The target was an Lrp/AsnC family transcriptional regulator from Nitrososphaerota, possibly a single domain of it.

Target sequence: MSMVNAYVLICCDLAASEKVVEELEKIDGVQEVSPVSGVYDIIVQISASTEDELKSIYMEIRKMKKVLTTITLIVSKTL

Starting minibinder: GIEFAPEEEYKEAKERLEKFFDKNNEEDYIKLIFTWPEDPDEPGEELYYEIELPLKKARKLMKKLIRVKQKDLKEFLEELLQ

This is the structural model for those sequences.
Amino acid sequence: MSMVNAYVLICCDLAASEKVVEELEKIDGVQEVSPVSGVYDIIVQISASTEDELKSIYMEIRKMKKVLTTITLIVSKTL
Amino acid sequence: GIEFAPEEEYKEAKERLEKFFDKNNEEDYIKLIFTWPEDPDEPGEELYYEIELPLKKARKLMKKLIRVKQKDLKEFLEELLQ
Repeated sequence: MSMVNAYVLICCDLAASEKVVEELEKIDGVQEVSPVSGVYDIIVQISASTEDELKSIYMEIRKMKKVLTTITLIVSKTL
Repeated sequence: GIEFAPEEEYKEAKERLEKFFDKNNEEDYIKLIFTWPEDPDEPGEELYYEIELPLKKARKLMKKLIRVKQKDLKEFLEELLQ
């Protein structure tokens, strides 16, 4: 069974980062939530069985309050 | 101009990204999706940009992008992708 994986870098309101981490951990498909220091605040690894499910997950993340900038990296196989 | 952060401010993110790239084949493509709210106080009004690059190019891009301060990130991407 193949999974589709994505990595999401998140910049959020600094005062809210702990709450954002807690909310991220509640989302199905979120595999790892790592607070980091610096330019980005949180790194999230997400996985789903289809690209559509993966899109639903990162769309949910993008819509969270206090989440500002996100960069999502998704592996796309060519063949 | 574009302001770059000192290494201590991106080192951890860089290391995690390198592990992500190392888990994948060089022949794969990376879809990069950059989003930010048009108005941070009004959810649902988002700006986004999507590009797809070979893994090798995405790795090089992310090495530069991770260094860019958030205030300059939109400008950096717009200059790069023109």

All structures and binding outcomes described here were computed rather than measured.

The first step combined D to F at position 28, L to A at 65, K to A at 69 and L to I at 73. Binder D28 had contacted target V75 and K77, L65 had rested against target I71, and the other two had only grazed the target. Predicted affinity was far lower than for the starting design, which remained the parent. No reliable pose emerged to show which mutation was responsible.

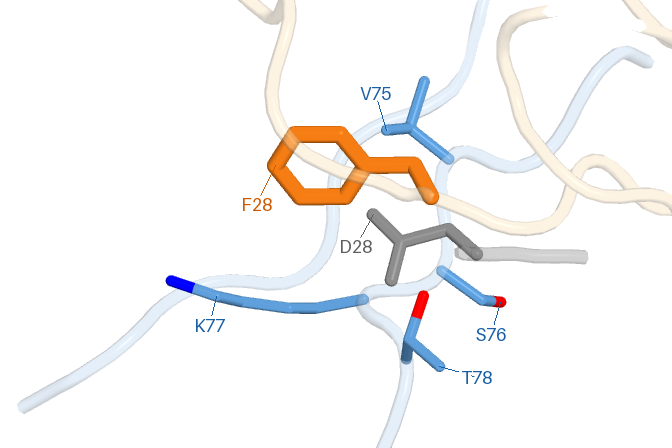
D to F at position 28 near target V75 and K77, with the old side chain gray, the new one orange and target residues blue. Here and below, any dashes link polar atoms that lie close in one sampled model; some don't hold up in repeat predictions, and the text doesn't count them.

Step two changed K to R at position 31, in the binder's first strand, where the backbone hydrogen-bonded to target I74. The variant ranked level with the parent and was not kept. Arginine preserved that bond and added a salt bridge to target E51, without evident benefit.

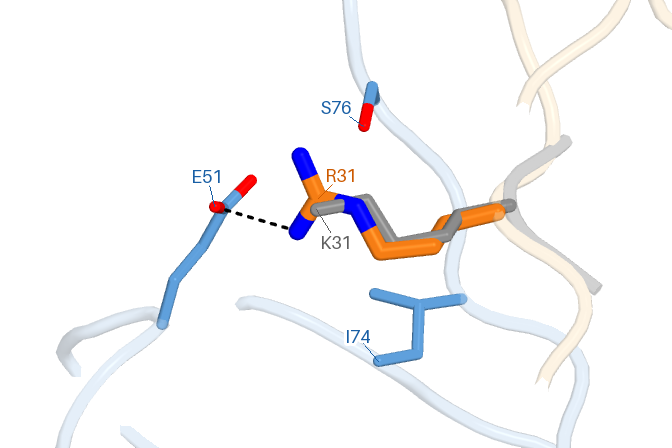
K to R at position 31, with target E51 and I74.

D to F at loop position 28 was then tested alone, replacing the salt-bridge partner of target K77. It was predicted to diminish binding and was dropped. The ring lay against target V75 and K77, but probably did not make up for the lost charge pair.

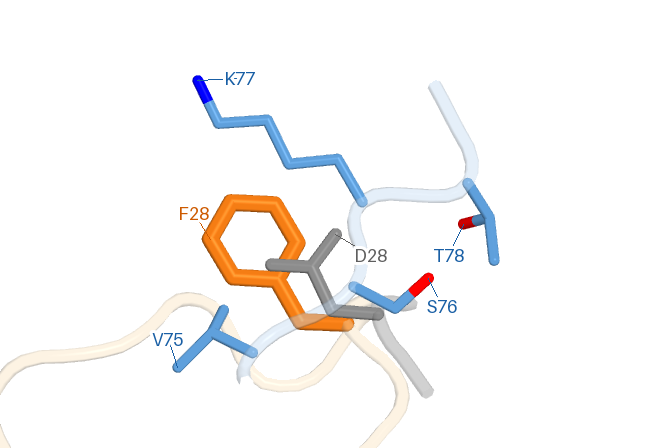
D to F at position 28, with target V75 and K77.

Step four changed F to Q at position 21, a first-helix residue in contact with target L73. This ranked far worse and was rejected. Glutamine made no lasting contact, and binder R16, L17 and D28 also lost packing, suggesting that the ring supported a wider hydrophobic cluster.

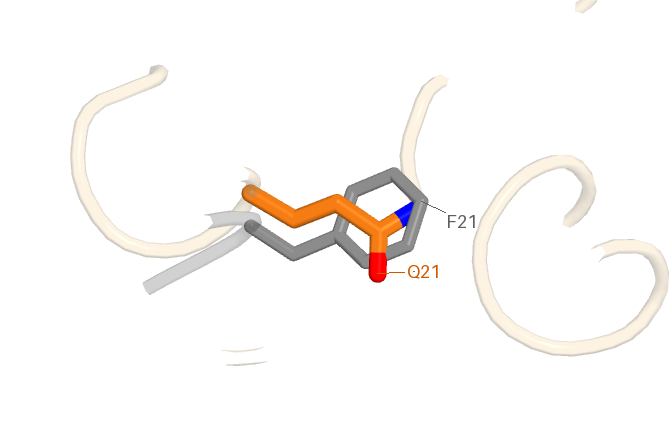
F to Q at position 21, with the old binder overlaid on the new pose and no target residue close enough to draw.

K to Y at position 31 revisited the residue paired with target I74. Predicted affinity was essentially unchanged, and the parent stood. Tyrosine added side-chain contact with I74 and kept the backbone bond, which seemed to matter more than side-chain identity.

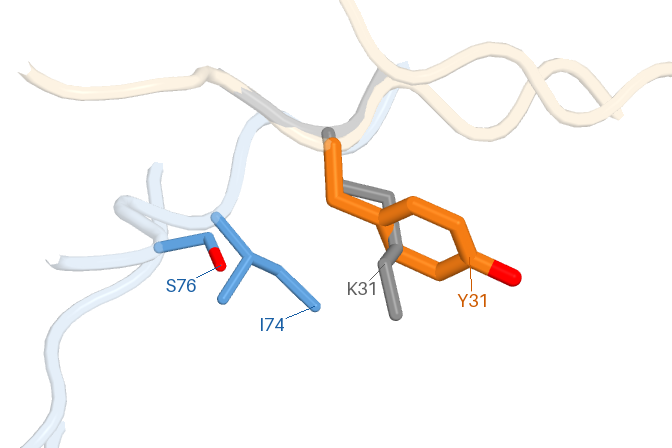
K to Y at position 31, with target I74 and S76.

Step six made L to I at position 32, a strand residue touching target L73. The two designs were comparable by the score, so leucine stayed. Isoleucine, similarly hydrophobic, held that contact, although binder L17 and F21 lost theirs with the same residue.

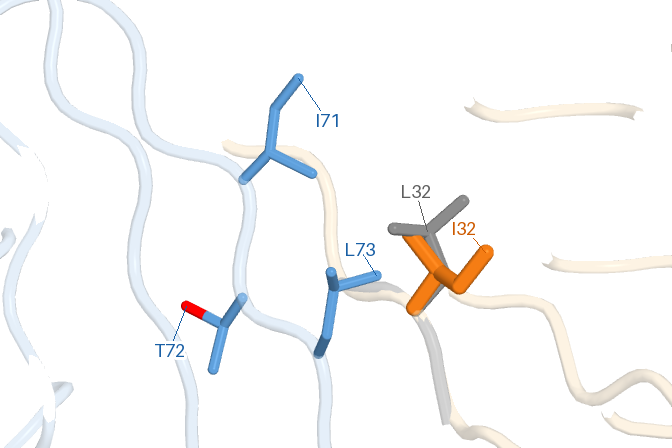
L to I at position 32, with target I71, T72 and L73.

Y to T at position 48 altered a second-strand residue with no persistent target contact. It was predicted to leave binding about the same and was not retained. Threonine hydrogen-bonded to target R62, perhaps too exposed an interaction to add much.

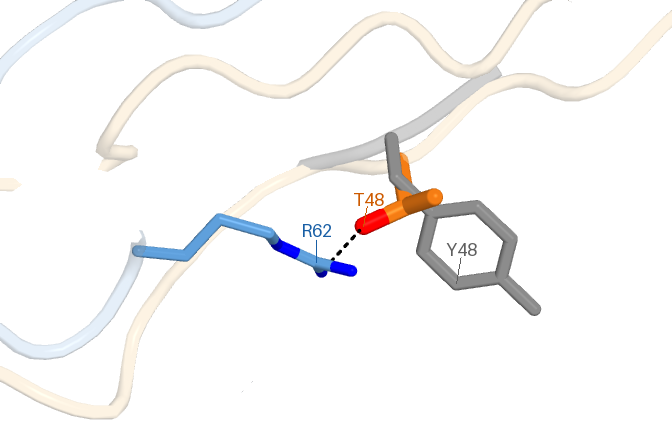
Y to T at position 48, with target R62.

Step eight combined F to Q at position 21, Y to V at 29, L to V at 32 and E to K at 46. Binder F21 and L32 had contacted target L73, Y29 had met target S76 and T78, and E46 had brushed target R62. The set was far inferior by the score and was discarded. Its pose was uncertain, though the mutation at 21 had already been damaging alone.

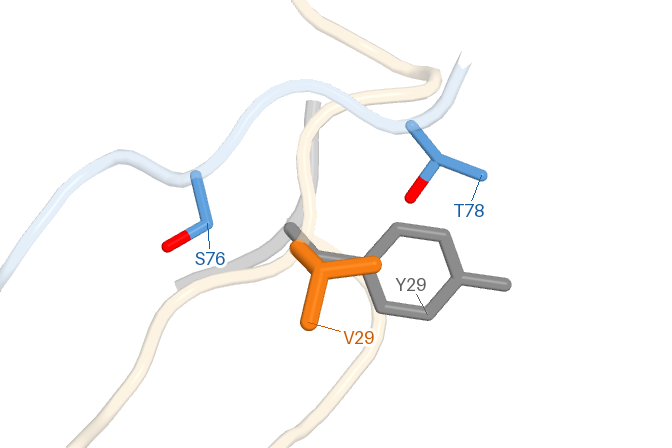
Y to V at position 29, with target S76 and T78.

Next came L to F at position 65, where the binder's second helix met target I71. The ranking hardly moved, and the parent was retained. Phenylalanine lost that contact and only skimmed target Y40, implying that the contact was dispensable.

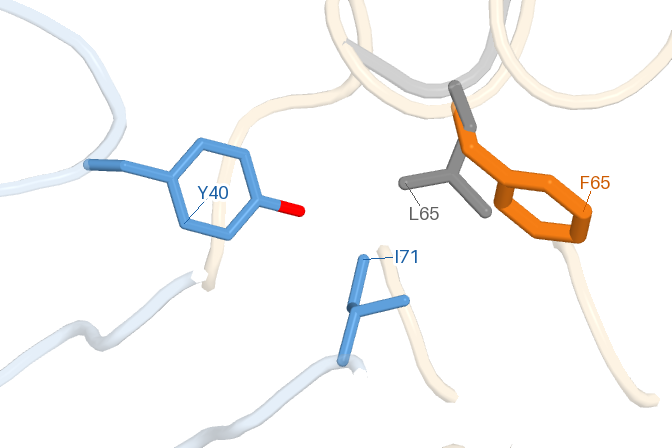
L to F at position 65, with target Y40 and I71.

Step ten introduced A to N at position 13, I to Y at 33, Y to E at 48 and E to L at 52. Binder A13 had grazed target I43, I33 had met target Y58 and T72, Y48 had lacked a steady partner, and E52 had hydrogen-bonded to target S76. Predicted affinity was similar, and none was adopted. N13 bonded to the backbone of target S37, V39 and Y40, Y33 reached target I74, E48 paired with target R62, and L52 touched target L79. Packing lost by binder R16, L17 and Y29 may have offset these gains.

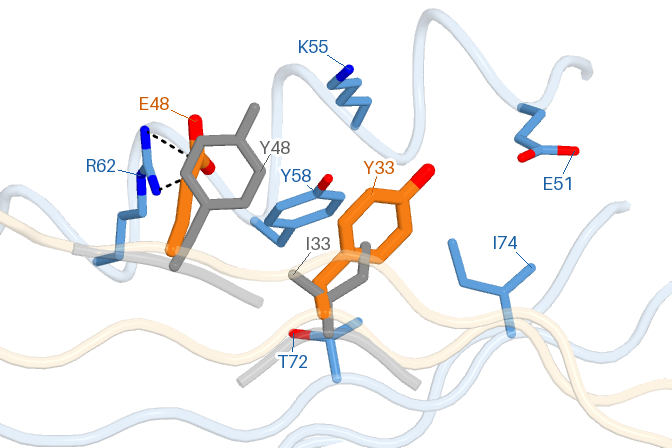
I to Y at position 33 and Y to E at 48, with target Y58, R62, T72 and I74.

Step eleven made E to Y at position 12, F to P at 21, P to K at 37 and L to R at 65. These residues had contacted target V36, L73, L68 and I71, respectively. The combination was predicted to diminish binding greatly and was abandoned. No dependable pose was found; proline in a helix and charges at nonpolar contacts were both plausible causes.

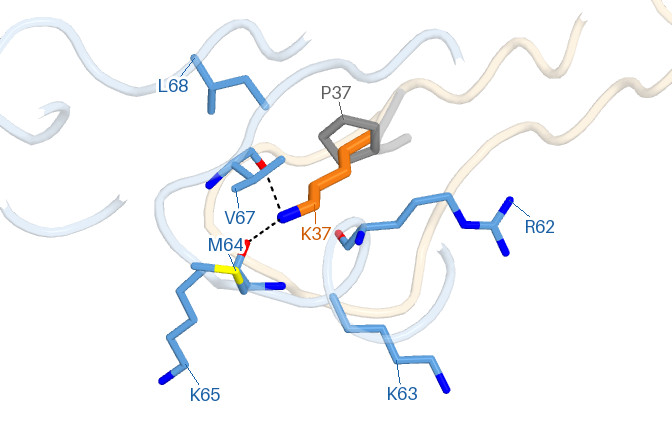
P to K at position 37, with target V67 and L68.

Step twelve joined A to H at position 13, F to L at 20, L to P at 32 and E to R at 46. Binder F20 had lain against target Y7, L73 and V75, and L32 against L73, while the others made only glancing contacts. It ranked far worse and was set aside. The binder docked differently, with R46 bonding to the backbone of target R62, M64 and V67 and the other three disengaged. Proline may have disrupted the pairing strand.

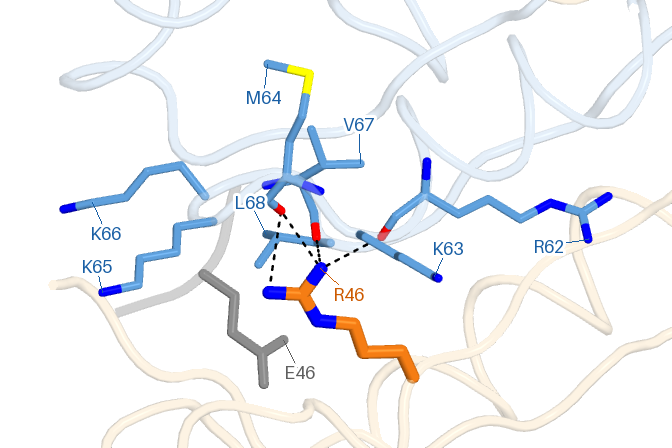
E to R at position 46, with target R62, M64 and V67 and the old binder overlaid on the new pose.

Step thirteen comprised E to Q at position 27, L to Y at 32, F to T at 34 and Q to V at 70. Binder E27 had brushed target T78, L32 and F34 had covered target L73 and I71, and Q70 had hydrogen-bonded to target V39 and T69. Predicted affinity was much lower, leaving the parent in place. Y32 now paired with target I74 and T34 with target T72, suggesting a slipped strand register, while V70 lost the glutamine's bonds.

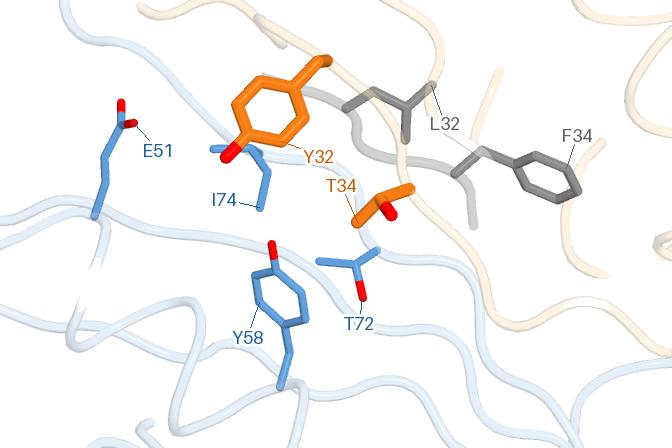
F to T at position 34 and L to Y at 32, with target Y58, T72 and I74 and the old binder overlaid on the new pose.

F to K at position 34 replaced the ring lying on target I71. The variant was inferior by the score and was not kept. Lysine still reached I71, but its charge probably suited this nonpolar site poorly, and binder E9 lost its backbone bond to target V39.

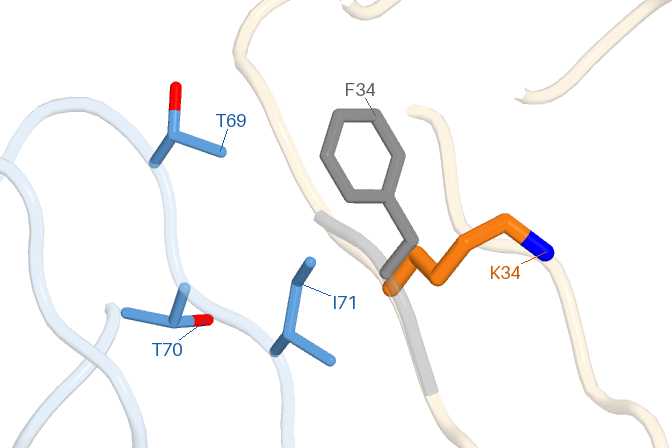
F to K at position 34, with target T70 and I71.

Step fifteen changed E to R at position 52, the second-strand partner of target S76. It ranked about equally, so glutamate remained. Arginine kept that hydrogen bond and added others to the backbone of target T78 and L79, a possibly flexible terminus offering little reward.

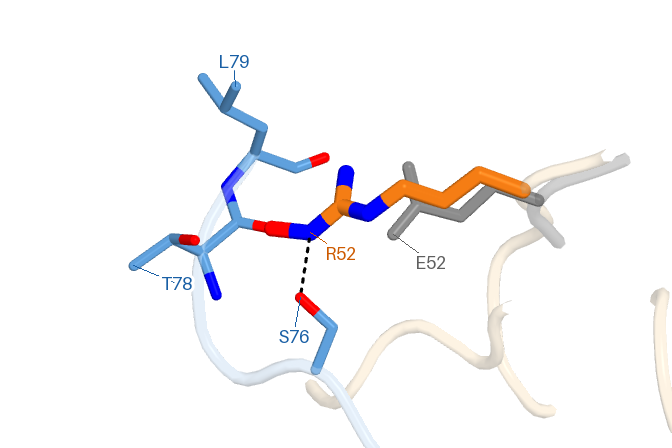
E to R at position 52, with target S76, T78 and L79.

Step sixteen combined D to F at position 28, K to R at 31, E to N at 42 and Y to E at 48. Binder D28 had contacted target V75 and K77, K31 had paired with target I74, and the other two had no stable contacts. The set was predicted to boost binding greatly and became the parent. F28 lay against V75 and K77, R31 and E48 formed salt bridges with target E51 and R62, and N42 stayed unengaged. No single mutation could be credited: alone, F28 had ranked worse and R31 level, so the gain may have depended on the combination.

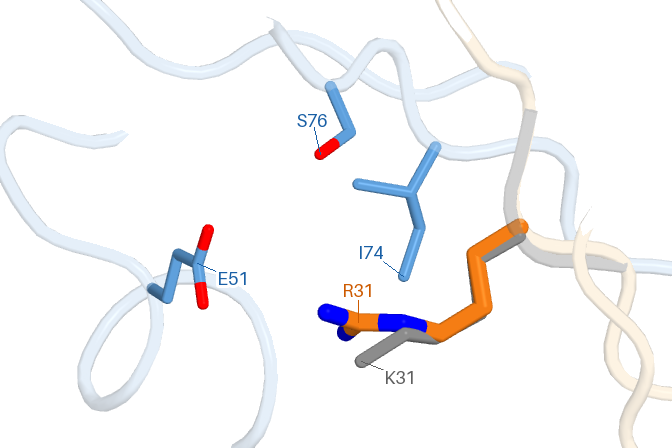
K to R at position 31, with target E51, I74 and S76.

On this background, A to T at position 13 enlarged a first-helix residue that scarcely reached target I43. Predicted affinity was higher, and the mutation was carried forward. Threonine nestled against target L9 and I43, probably filling space that alanine had left empty.

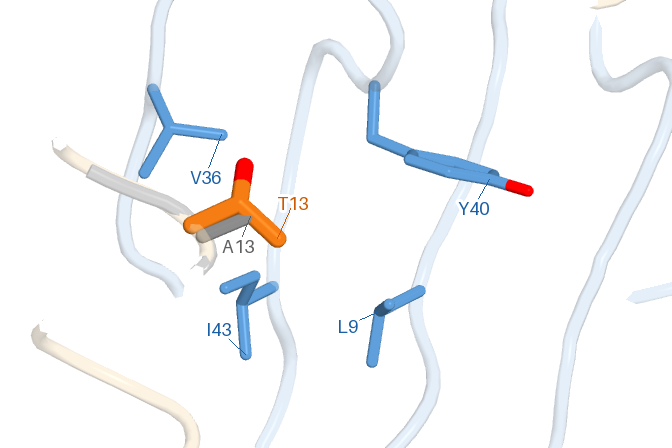
A to T at position 13, with target L9 and I43.

Step eighteen made E to D at position 12, R to Y at 31, I to Q at 66 and Q to V at 70. Binder E12 had engaged target V36 and S37, R31 had met target I74, I66 had made only marginal contacts, and Q70 had bonded to target V39 and T69. It ranked far worse and was rejected. No credible pose remained, although valine could not have supplied the glutamine's side-chain hydrogen bonds.

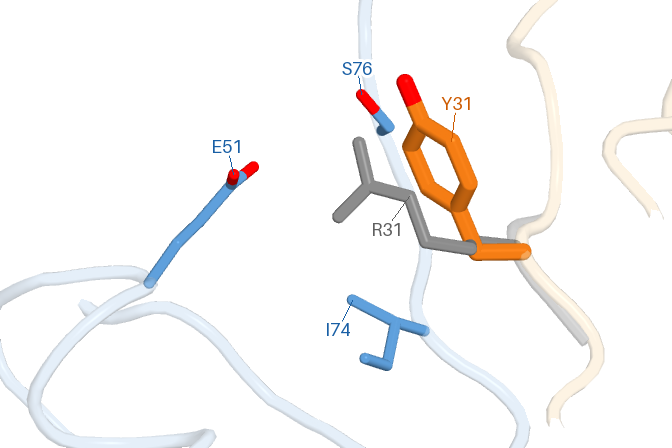
R to Y at position 31, with target E51, I74 and S76.

Step nineteen combined E to D at position 9, F to D at 28, R to K at 31 and T to I at 35. Binder E9 had paired with target V39, F28 and R31 had contacted target V75, K77 and I74, and T35 had hydrogen-bonded to target T70. The variant was inferior by the score, and the parent stood. D9 paired with target G38 instead, D28 and K31 formed salt bridges, and I35 kept its backbone bond to T70 but lacked the hydroxyl bond. That loss or the two reversions might have explained the decline.

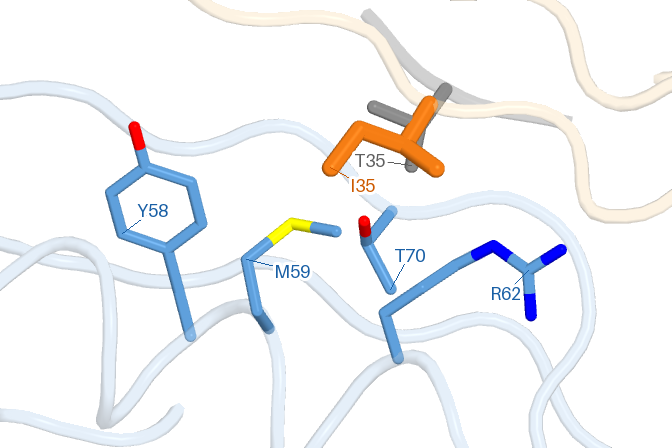
T to I at position 35, with target R62 and T70.

The best design was therefore that of step seventeen, carrying T13, F28, R31, N42 and E48. It ranked far better than the start and had a confidently predicted interface.

Final sequence: GIEFAPEEEYKETKERLEKFFDKNNEEFYIRLIFTWPEDPDNPGEELEYEIELPLKKARKLMKKLIRVKQKDLKEFLEELLQ

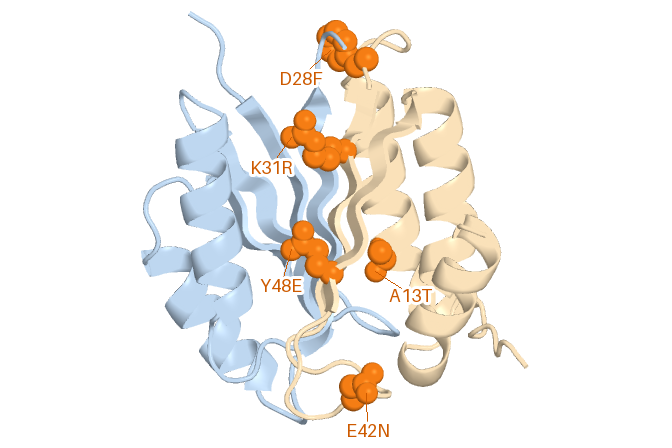
The final complex, with the target pale blue, the binder pale orange and side chains differing from the start as orange spheres.

Overall, the predictions favored a binder strand whose positions 29, 31, 33 and 35 paired with the backbone of target S76, I74, T72 and T70. Beside it, hydrophobic binder residues F20, F21, I30, L32, F34 and M62 covered target Y7, I71, L73 and V75. A modest side chain, threonine, suited position 13 against target L9 and I43, while binder Q70 supplied hydrogen bonds to target V39 and T69. F28, R31, N42 and E48 were favored as a group, with E48 opposite target R62, whereas extra peripheral polar contacts alone brought little. The predictions argued most directly against replacing the rings at 21 and 34 with polar or charged residues. Proline in the first helix or strand and valine at 70 also appeared best avoided, though they were tested only alongside other mutations.